# Reshaping a minibinder for a YafQ family toxin

The target is a type II toxin-antitoxin system YafQ family toxin from Alphaproteobacteria.

Target sequence: MRRLNATSRFRKDSARLERRGLSLEKMLRIVREIRLTGSPPVSTRPHILIGDWAGHLECHIAPDWLLIYQVDDNEVLLHRTGTHSDLFG

Starting binder sequence: MKSVIRIFLEALLDFQDSDPGEFIRAFARRLRANGYEDISEEEAFEILRRFEFFSDYVAEIEAERRAQ

A model of the two together, with the target as the first chain:
Amino acid sequence: MRRLNATSRFRKDSARLERRGLSLEKMLRIVREIRLTGSPPVSTRPHILIGDWAGHLECHIAPDWLLIYQVDDNEVLLHRTGTHSDLFG
Amino acid sequence: MKSVIRIFLEALLDFQDSDPGEFIRAFARRLRANGYEDISEEEAFEILRRFEFFSDYVAEIEAERRAQ
């Protein structure tokens, strides 16, 4: 299983989502799948980002709950998580 | 107050290379720092058993304990 790392900004994002009353369990189930297989479930609709996030992937934890990450054969790096407004607004 | 899930995530990020015993000690220390005063290592492990998310990790720890 791939190692897991996270940016300090991801840790702050997670704290913010918890303060809003969201449970992180669903996100961590999806992260575990990425660690095991290199991909999240197809239902999360993962896709490559461009521009400032070139080389990063985005997937959907819930309709307005995004995860921005990178993955290779050895590691998953969690960059950001939050609503579309949190991340792009 | 941090949730058990977030406390576990932070322990995983910082101690994922540790053996299961060392990991549980680190997790218990983080629980104590976040409001679970006087929690033992066994009590911290019992908290993990309450979450389906941790079931594979719990199974690995149980298997190691039997081998001792």

Every structure and binding outcome here comes from computation, and none has been measured.

## Candidate 1

What does Ser3Asn + Gln16Tyr + Asp17Trp do in the loops flanking the binder's first helix?

Prediction: Predicted affinity is much lower, and the starting design remains the incumbent. Originally, Ser3 hydrogen-bonds to target Glu18, Gln16 hydrogen-bonds to the backbone of target Leu4, and Asp17 forms a salt bridge with target Arg3. The candidate has no reliable placement. Bulky aromatics may be poor substitutes for these polar links, but no single change can be blamed.

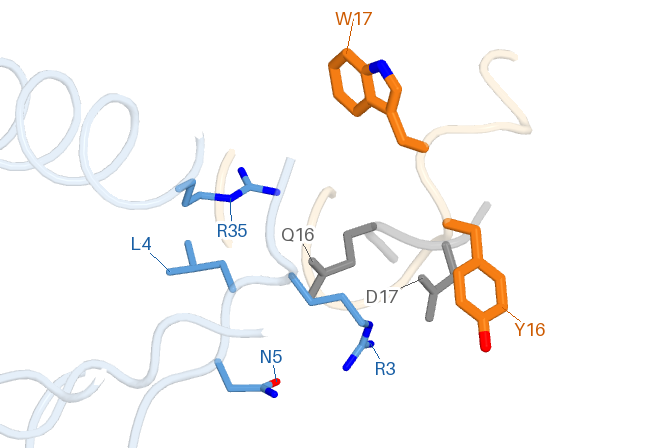
Gln16Tyr + Asp17Trp laid onto the earlier pose, with old side chains gray, new ones orange, and target Arg3, Leu4, Asn5 and Arg35 blue. Dashes in these pictures mark polar contacts in a single prediction; the discussion ignores those that don't recur across predictions.

## Candidate 2

How does the binder fare with Ser3His + Arg6Thr, around the start of helix 1?

Prediction: It has lower predicted affinity. Arg6 lies against target Ala15, Glu18 and Leu24 and pairs its charge with Glu18. Both new residues hydrogen-bond to that glutamate, but the short, neutral threonine loses the salt bridge and the reach to Ala15 and Leu24, which probably contributes to the drop.

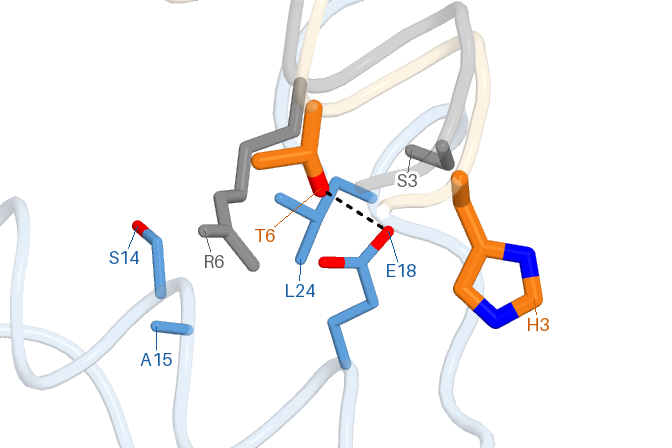
Ser3His + Arg6Thr beside target Ser14, Ala15, Glu18 and Leu24.

## Candidate 3

What follows from Gln16Met alone, in the loop after helix 1?

Prediction: Predicted affinity falls sharply. Gln16 rests against target Arg3 and hydrogen-bonds to the backbone of target Leu4, whereas the methionine version cannot be placed with confidence. Methionine is similar in length but has no amide, suggesting that this position needs hydrogen bonding as well as shape.

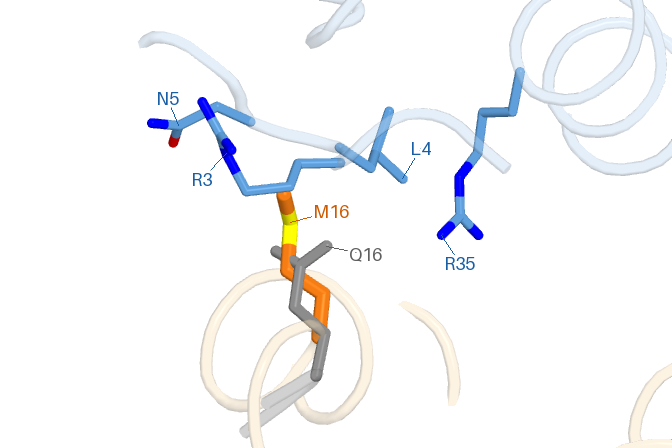
Gln16Met with target Arg3, Leu4, Asn5 and Arg35.

## Candidate 4

What is the effect of Leu13Pro, late in helix 1?

Prediction: Predicted affinity is lower. Leu13 nestles among target Leu4, Asn5, Ala6 and Arg11, while proline keeps no lasting contact. The binder shifts: its Leu9 leaves target Leu28 for Phe10 and Arg11, and its Asp14 loses a salt bridge to target Arg11. Lost packing and proline's tendency to disrupt helices are both plausible causes.

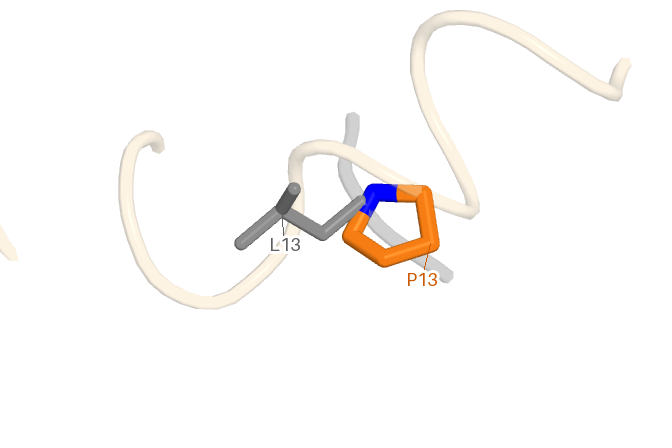
Leu13Pro, with the old binder laid onto the new pose and no target residue near enough to draw.

## Candidate 5

Does Ile5Val, a small trim in helix 1, make a difference?

Prediction: Predicted affinity is about the same, so the incumbent keeps Ile5. Isoleucine contacts target Leu24 and Leu28. Valine reaches both and also touches target Glu25, so a slightly smaller branched hydrophobic residue appears adequate.

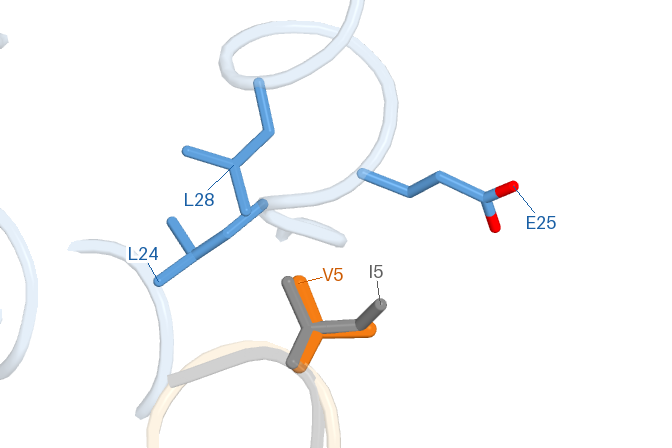
Ile5Val beside target Leu24, Glu25 and Leu28.

## Candidate 6

What happens with Glu43Arg + Phe51Ser, in helix 3 and the loop beyond it?

Prediction: Predicted affinity is higher, and this candidate becomes the incumbent. Neither position holds a consistent contact with the target before or after, so the contacts do not explain the gain. The charge reversal and the smaller, polar loop residue go forward together.

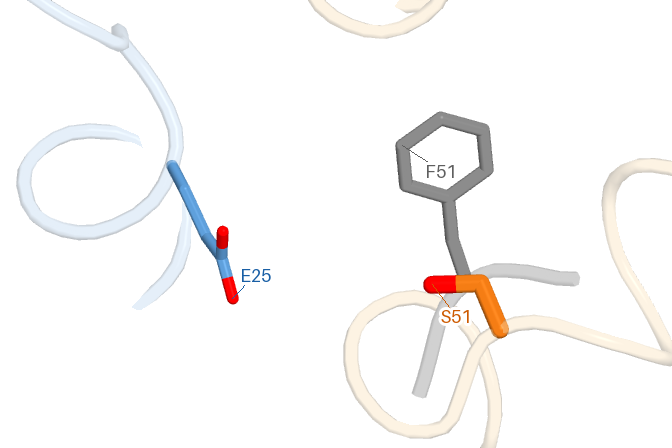
Phe51Ser shown with target Glu25.

## Candidate 7

Where does Asp17Lys + Phe53Ala, affecting two separate loops, leave the binder?

Prediction: It ends up with far lower predicted affinity. Lysine cannot replace Asp17's salt bridge to the positively charged target Arg3. Phe53 lies across target Glu25, Leu28 and Arg29, and alanine here keeps only Glu25. Binder Ile5 also loses touch with target Leu28. The charge reversal is a plausible cause, though this pair does not separate the changes.

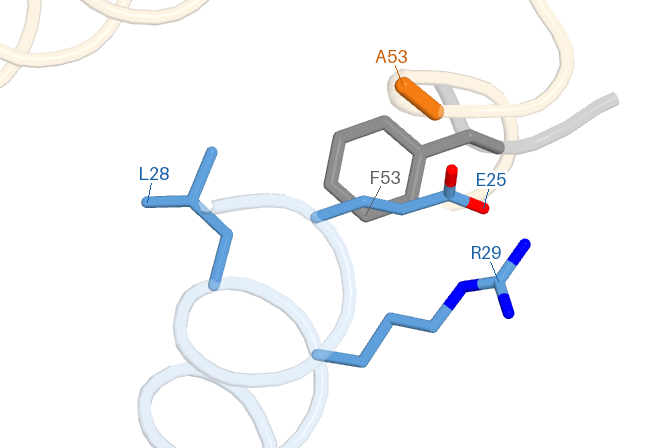
Phe53Ala with target Glu25, Leu28 and Arg29.

## Candidate 8

How does Lys2Phe + Ile5Ala + Leu13Ser, in and just before helix 1, compare with the incumbent?

Prediction: Predicted affinity is much lower. Lys2 only grazes target Glu18, but Ile5 sits against target Leu24, Glu25 and Leu28, and Leu13 covers the target strand around Leu4. No dependable bound arrangement emerges for the candidate. Stripping two hydrophobic side chains from the helix probably removes too much packing.

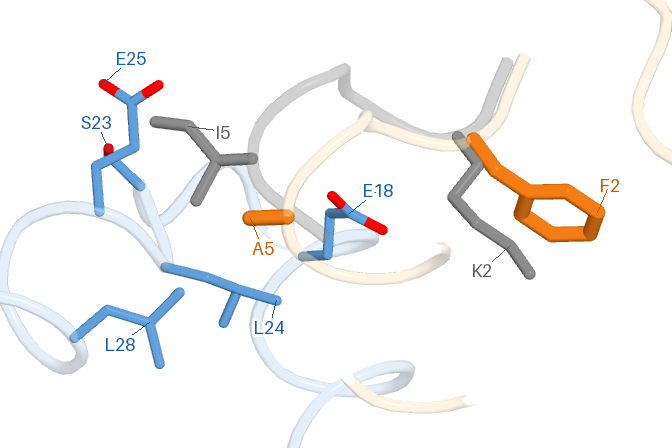
Lys2Phe + Ile5Ala near target Glu18, Ser23, Leu24, Glu25 and Leu28.

## Candidate 9

What comes of Phe8Ala + Phe53Ala + Ser55Ala, spread over helix 1, the loop before helix 4 and helix 4 itself?

Prediction: Predicted affinity rises, and all three changes enter the incumbent. Position 8 gives up a marginal contact with target Leu28, Ala53 sits against target Leu28 and Arg29, and Ala55 brushes target Arg32. Binder Ser51 and the backbone of binder Glu52 now hydrogen-bond to target Glu25, and binder Phe54 meets Leu28. Some packing against target Leu4 and Arg32 is lost.

Less bulk may let the loop settle more snugly, though no change earns the credit alone. Since Phe53Ala is tolerated here, Asp17Lys becomes the stronger suspect in candidate 7.

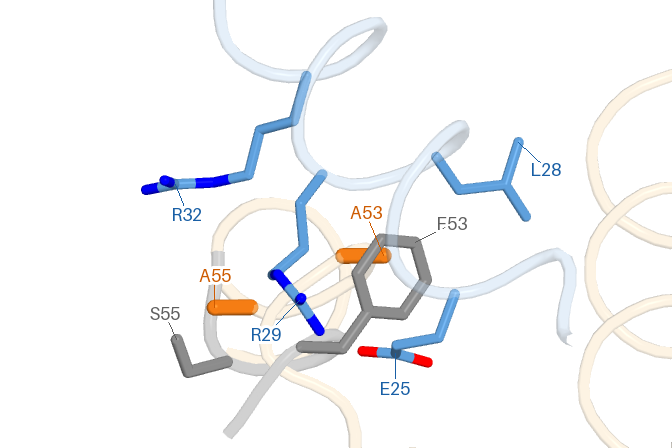
Phe53Ala + Ser55Ala with target Glu25, Leu28, Arg29 and Arg32, the old binder laid onto the new pose.

## Candidate 10

Does Tyr57Leu, in helix 4, alter the outlook?

Prediction: Predicted affinity is higher, and Leu57 is carried forward. Neither the aromatic tyrosine nor the aliphatic leucine steadily touches the target. Neighbouring binder Asp56 regains its packing against target Arg32, so the benefit may come indirectly from how the helix sits.

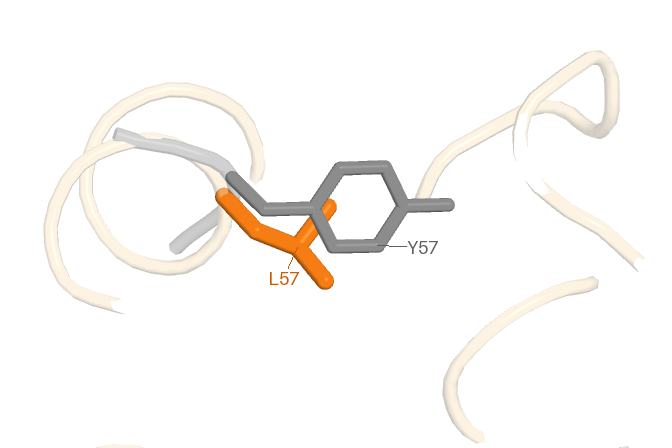
Tyr57Leu, with no target residue close enough to draw.

## Candidate 11

What results from Ser3Ala + Glu10Gly + Glu52Ile, in helix 1 and two loops?

Prediction: The result is lower predicted affinity. Ser3's hydrogen bonds to target Glu18 give way to a faint contact, and Gly10 loses glutamate's light touch on target Arg11. Ile52 preserves the backbone hydrogen bond to target Glu25 and the packing against target Arg29. The missing serine bonds, or glycine loosening the helix, seem the likelier causes.

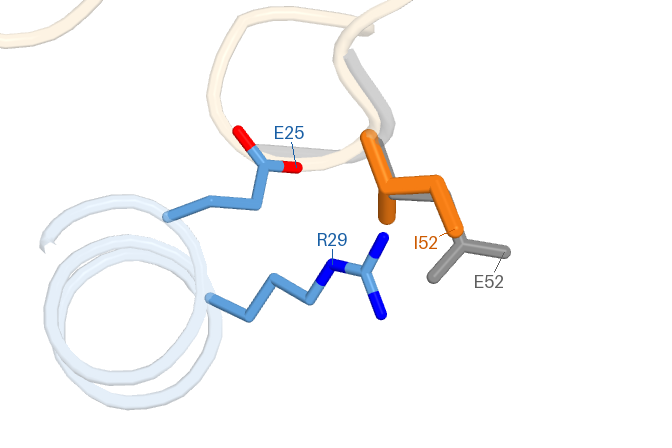
Glu52Ile beside target Glu25 and Arg29.

## Candidate 12

How does the loop before helix 4 respond to Ala53Arg?

Prediction: Predicted affinity drops steeply. Ala53 fits against target Leu28 and Arg29 while its backbone hydrogen-bonds to target Glu25. With arginine, the binder's position becomes uncertain. An earlier loop arrangement accommodates phenylalanine here, so size may not be the whole story: positive charge beside Arg29 could also count against it.

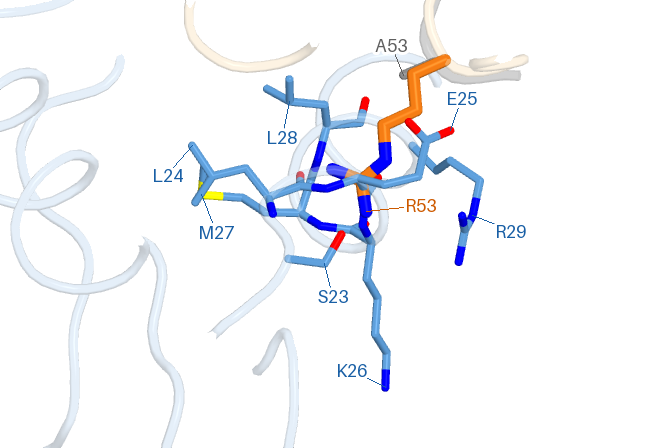
Ala53Arg laid onto the earlier pose, with the target stretch from Ser23 to Arg29.

## Candidate 13

What do the loop changes Gln16Gly + Ser51Asp bring?

Prediction: They bring much lower predicted affinity. Glycine loses Gln16's hold on target Arg3 and Leu4, while Asp51 replaces a hydrogen bond to target Glu25 with a close approach of two negative charges. Binder Asp17 also switches its salt bridge from target Arg3 to Arg35. Lost anchoring and repulsion probably both contribute.

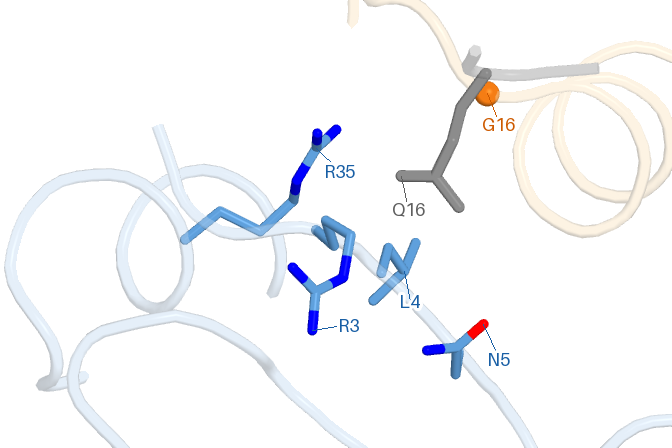
Gln16Gly with target Arg3, Leu4, Asn5 and Arg35.

## Candidate 14

What does Glu52Tyr do in the loop before helix 4?

Prediction: Predicted affinity is essentially unchanged, and Glu52 stays. Tyrosine keeps the backbone hydrogen bond to target Glu25 and the contact with target Arg29. It adds packing and a hydrogen bond with target Arg32, showing that extra contacts need not improve a prediction.

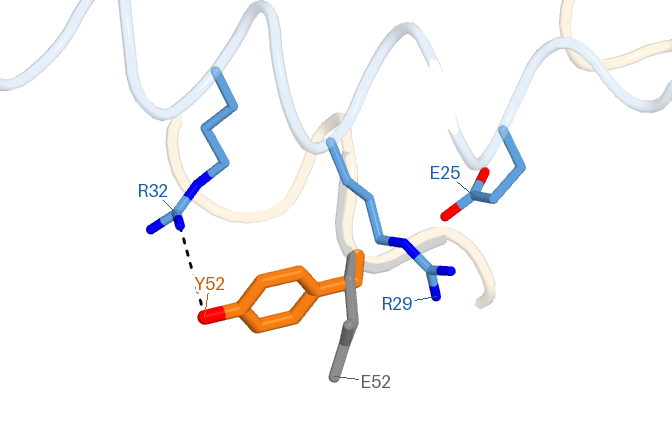
Glu52Tyr beside target Glu25, Arg29 and Arg32.

## Candidate 15

And what of Glu52Arg, which reverses the charge at that position?

Prediction: Predicted affinity again holds level, leaving the incumbent in place. Arginine makes the same backbone hydrogen bond to target Glu25 and still lies against target Arg29. The position seems to work mainly through its backbone, which would explain its indifference to charge.

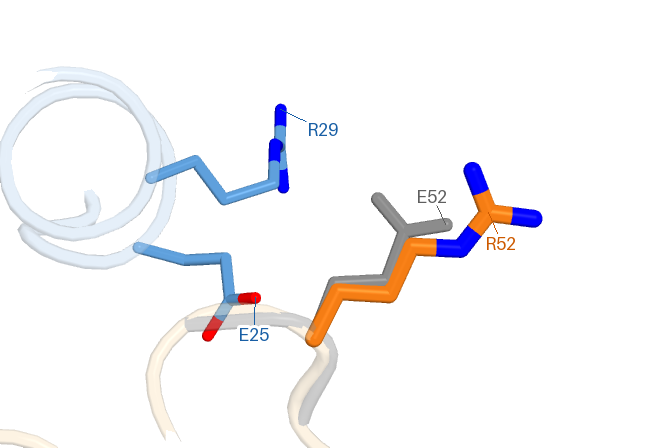
Glu52Arg beside target Glu25 and Arg29.

## Candidate 16

How does the loop pairing Gln16Gly + Ser51Phe turn out?

Prediction: Predicted affinity is lower than the incumbent's. Gly16 again lets go of target Arg3 and Leu4, and binder Asp17 loses its salt bridge to Arg3. Phe51 touches target Glu25 but cannot supply serine's hydrogen bond, and binder Ala53 loses its backbone bond to that glutamate. Candidate 13 differs only at position 51 and fares worse, consistent with an added penalty for negative charge there.

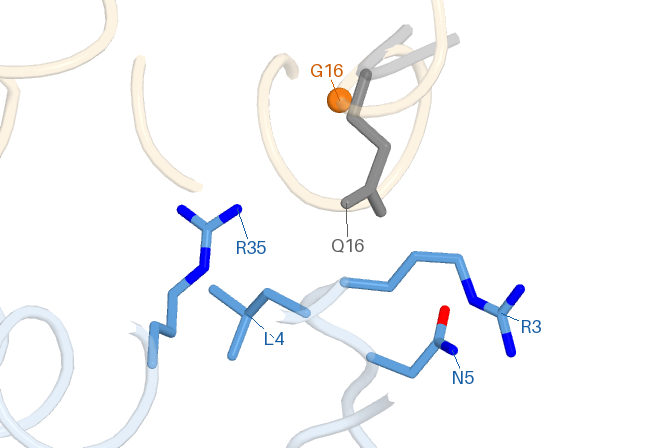
Gln16Gly shown near target Arg3, Leu4, Asn5 and Arg35.

## Candidate 17

What is the consequence of Leu9Asn, midway along helix 1?

Prediction: Predicted affinity is far lower. Leu9 makes a hydrophobic contact with target Leu28, and the asparagine version has no convincing placement. A polar amide is probably costly to bury against this nonpolar surface.

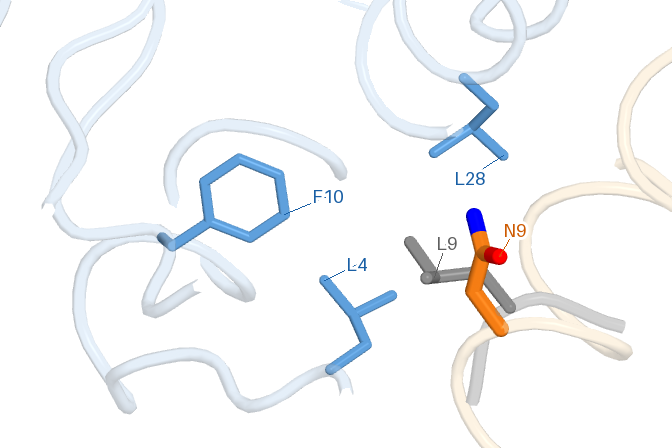
Leu9Asn laid onto the earlier pose, with target Leu4, Phe10 and Leu28.

## Candidate 18

How does Ser3His + Leu12Asn + Phe54Ile, in helix 1 and two loops, affect the design?

Prediction: There is a large fall in predicted affinity. In the incumbent, Ser3 hydrogen-bonds to target Glu18, Leu12 skims target Leu4 and Arg35, and Phe54 rests on target Leu28. The candidate's position is too uncertain to assign new contacts. Altered hydrogen bonding or poorer hydrophobic packing could be responsible, and the changes cannot be separated.

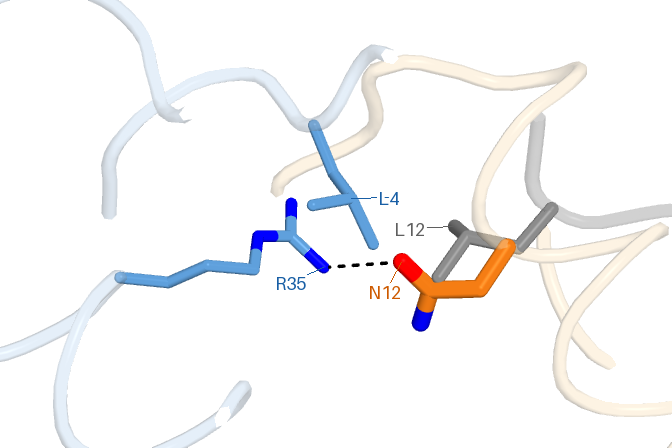
Leu12Asn with target Leu4 and Arg35.

## Candidate 19

What happens when helix 1 carries Leu9Glu?

Prediction: Predicted affinity is much lower. Leucine's contact with target Leu28 gives way to a complex that cannot be modelled reliably. Neutral asparagine and charged glutamate each produce a large drop on their own, supporting the inference that position 9 needs a hydrophobic side chain.

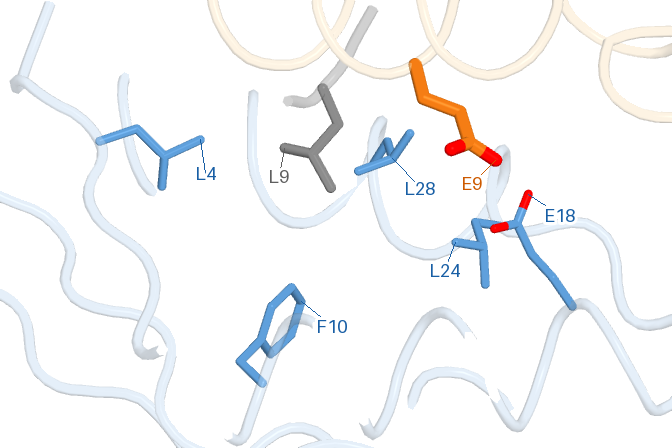
Leu9Glu among target Leu4, Phe10, Glu18, Leu24 and Leu28.

## The final design and what the target wants

The best design overall is candidate 10, which carries Phe8Ala + Glu43Arg + Phe51Ser + Phe53Ala + Ser55Ala + Tyr57Leu. Its predicted affinity is much higher than the starting design's, and its interface is modelled with confidence.

Final binder sequence: MKSVIRIALEALLDFQDSDPGEFIRAFARRLRANGYEDISEERAFEILRRSEAFADLVAEIEAERRAQ

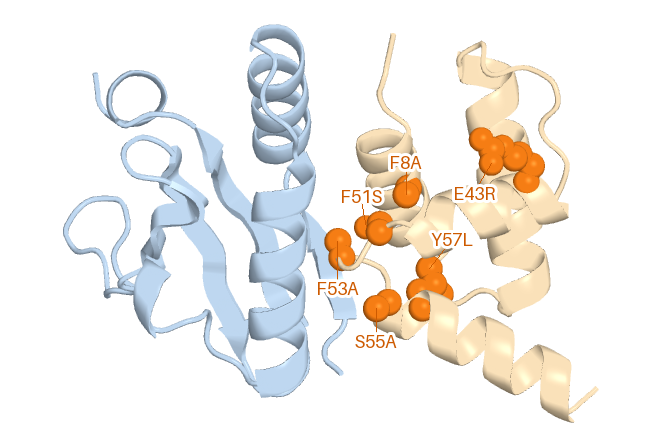
The whole final complex, with the target pale blue, the binder pale orange and side chains that differ from the start as orange spheres.

The predictions favor a first helix with a hydrophobic face: isoleucine or valine at position 5 against target Leu24, Leu9 against target Leu28, and Leu13 on the target strand from Leu4 to Ala6. Around that face they favor matched polar partners. Binder Ser3 and Arg6 engage target Glu18, binder Asp14 and Asp17 pair with target Arg11 and Arg3 respectively, and binder Gln16 hydrogen-bonds to the backbone of target Leu4. Single changes give the clearest support for Leu9, Leu13 and Gln16. The evidence for Ser3, Arg6 and Asp17 comes from combined changes, and Asp14 is never varied.

In the loop before helix 4, the favored arrangement has Ser51 and the backbones of residues 52 and 53 bonding to target Glu25, with a small Ala53 and an aromatic Phe54 against target Leu28. Just beyond, binder Asp56 pairs with target Arg32. Position 52 accepts acidic, basic or aromatic side chains, and positions without direct contact, such as 57, can still matter.

The predictions disfavor polar or charged residues at binder position 9, proline at 13, loss of the amide at 16 and arginine at 53. Less directly, they also argue against placing like charges together, as with lysine at 17 near target Arg3 or aspartate at 51 near target Glu25.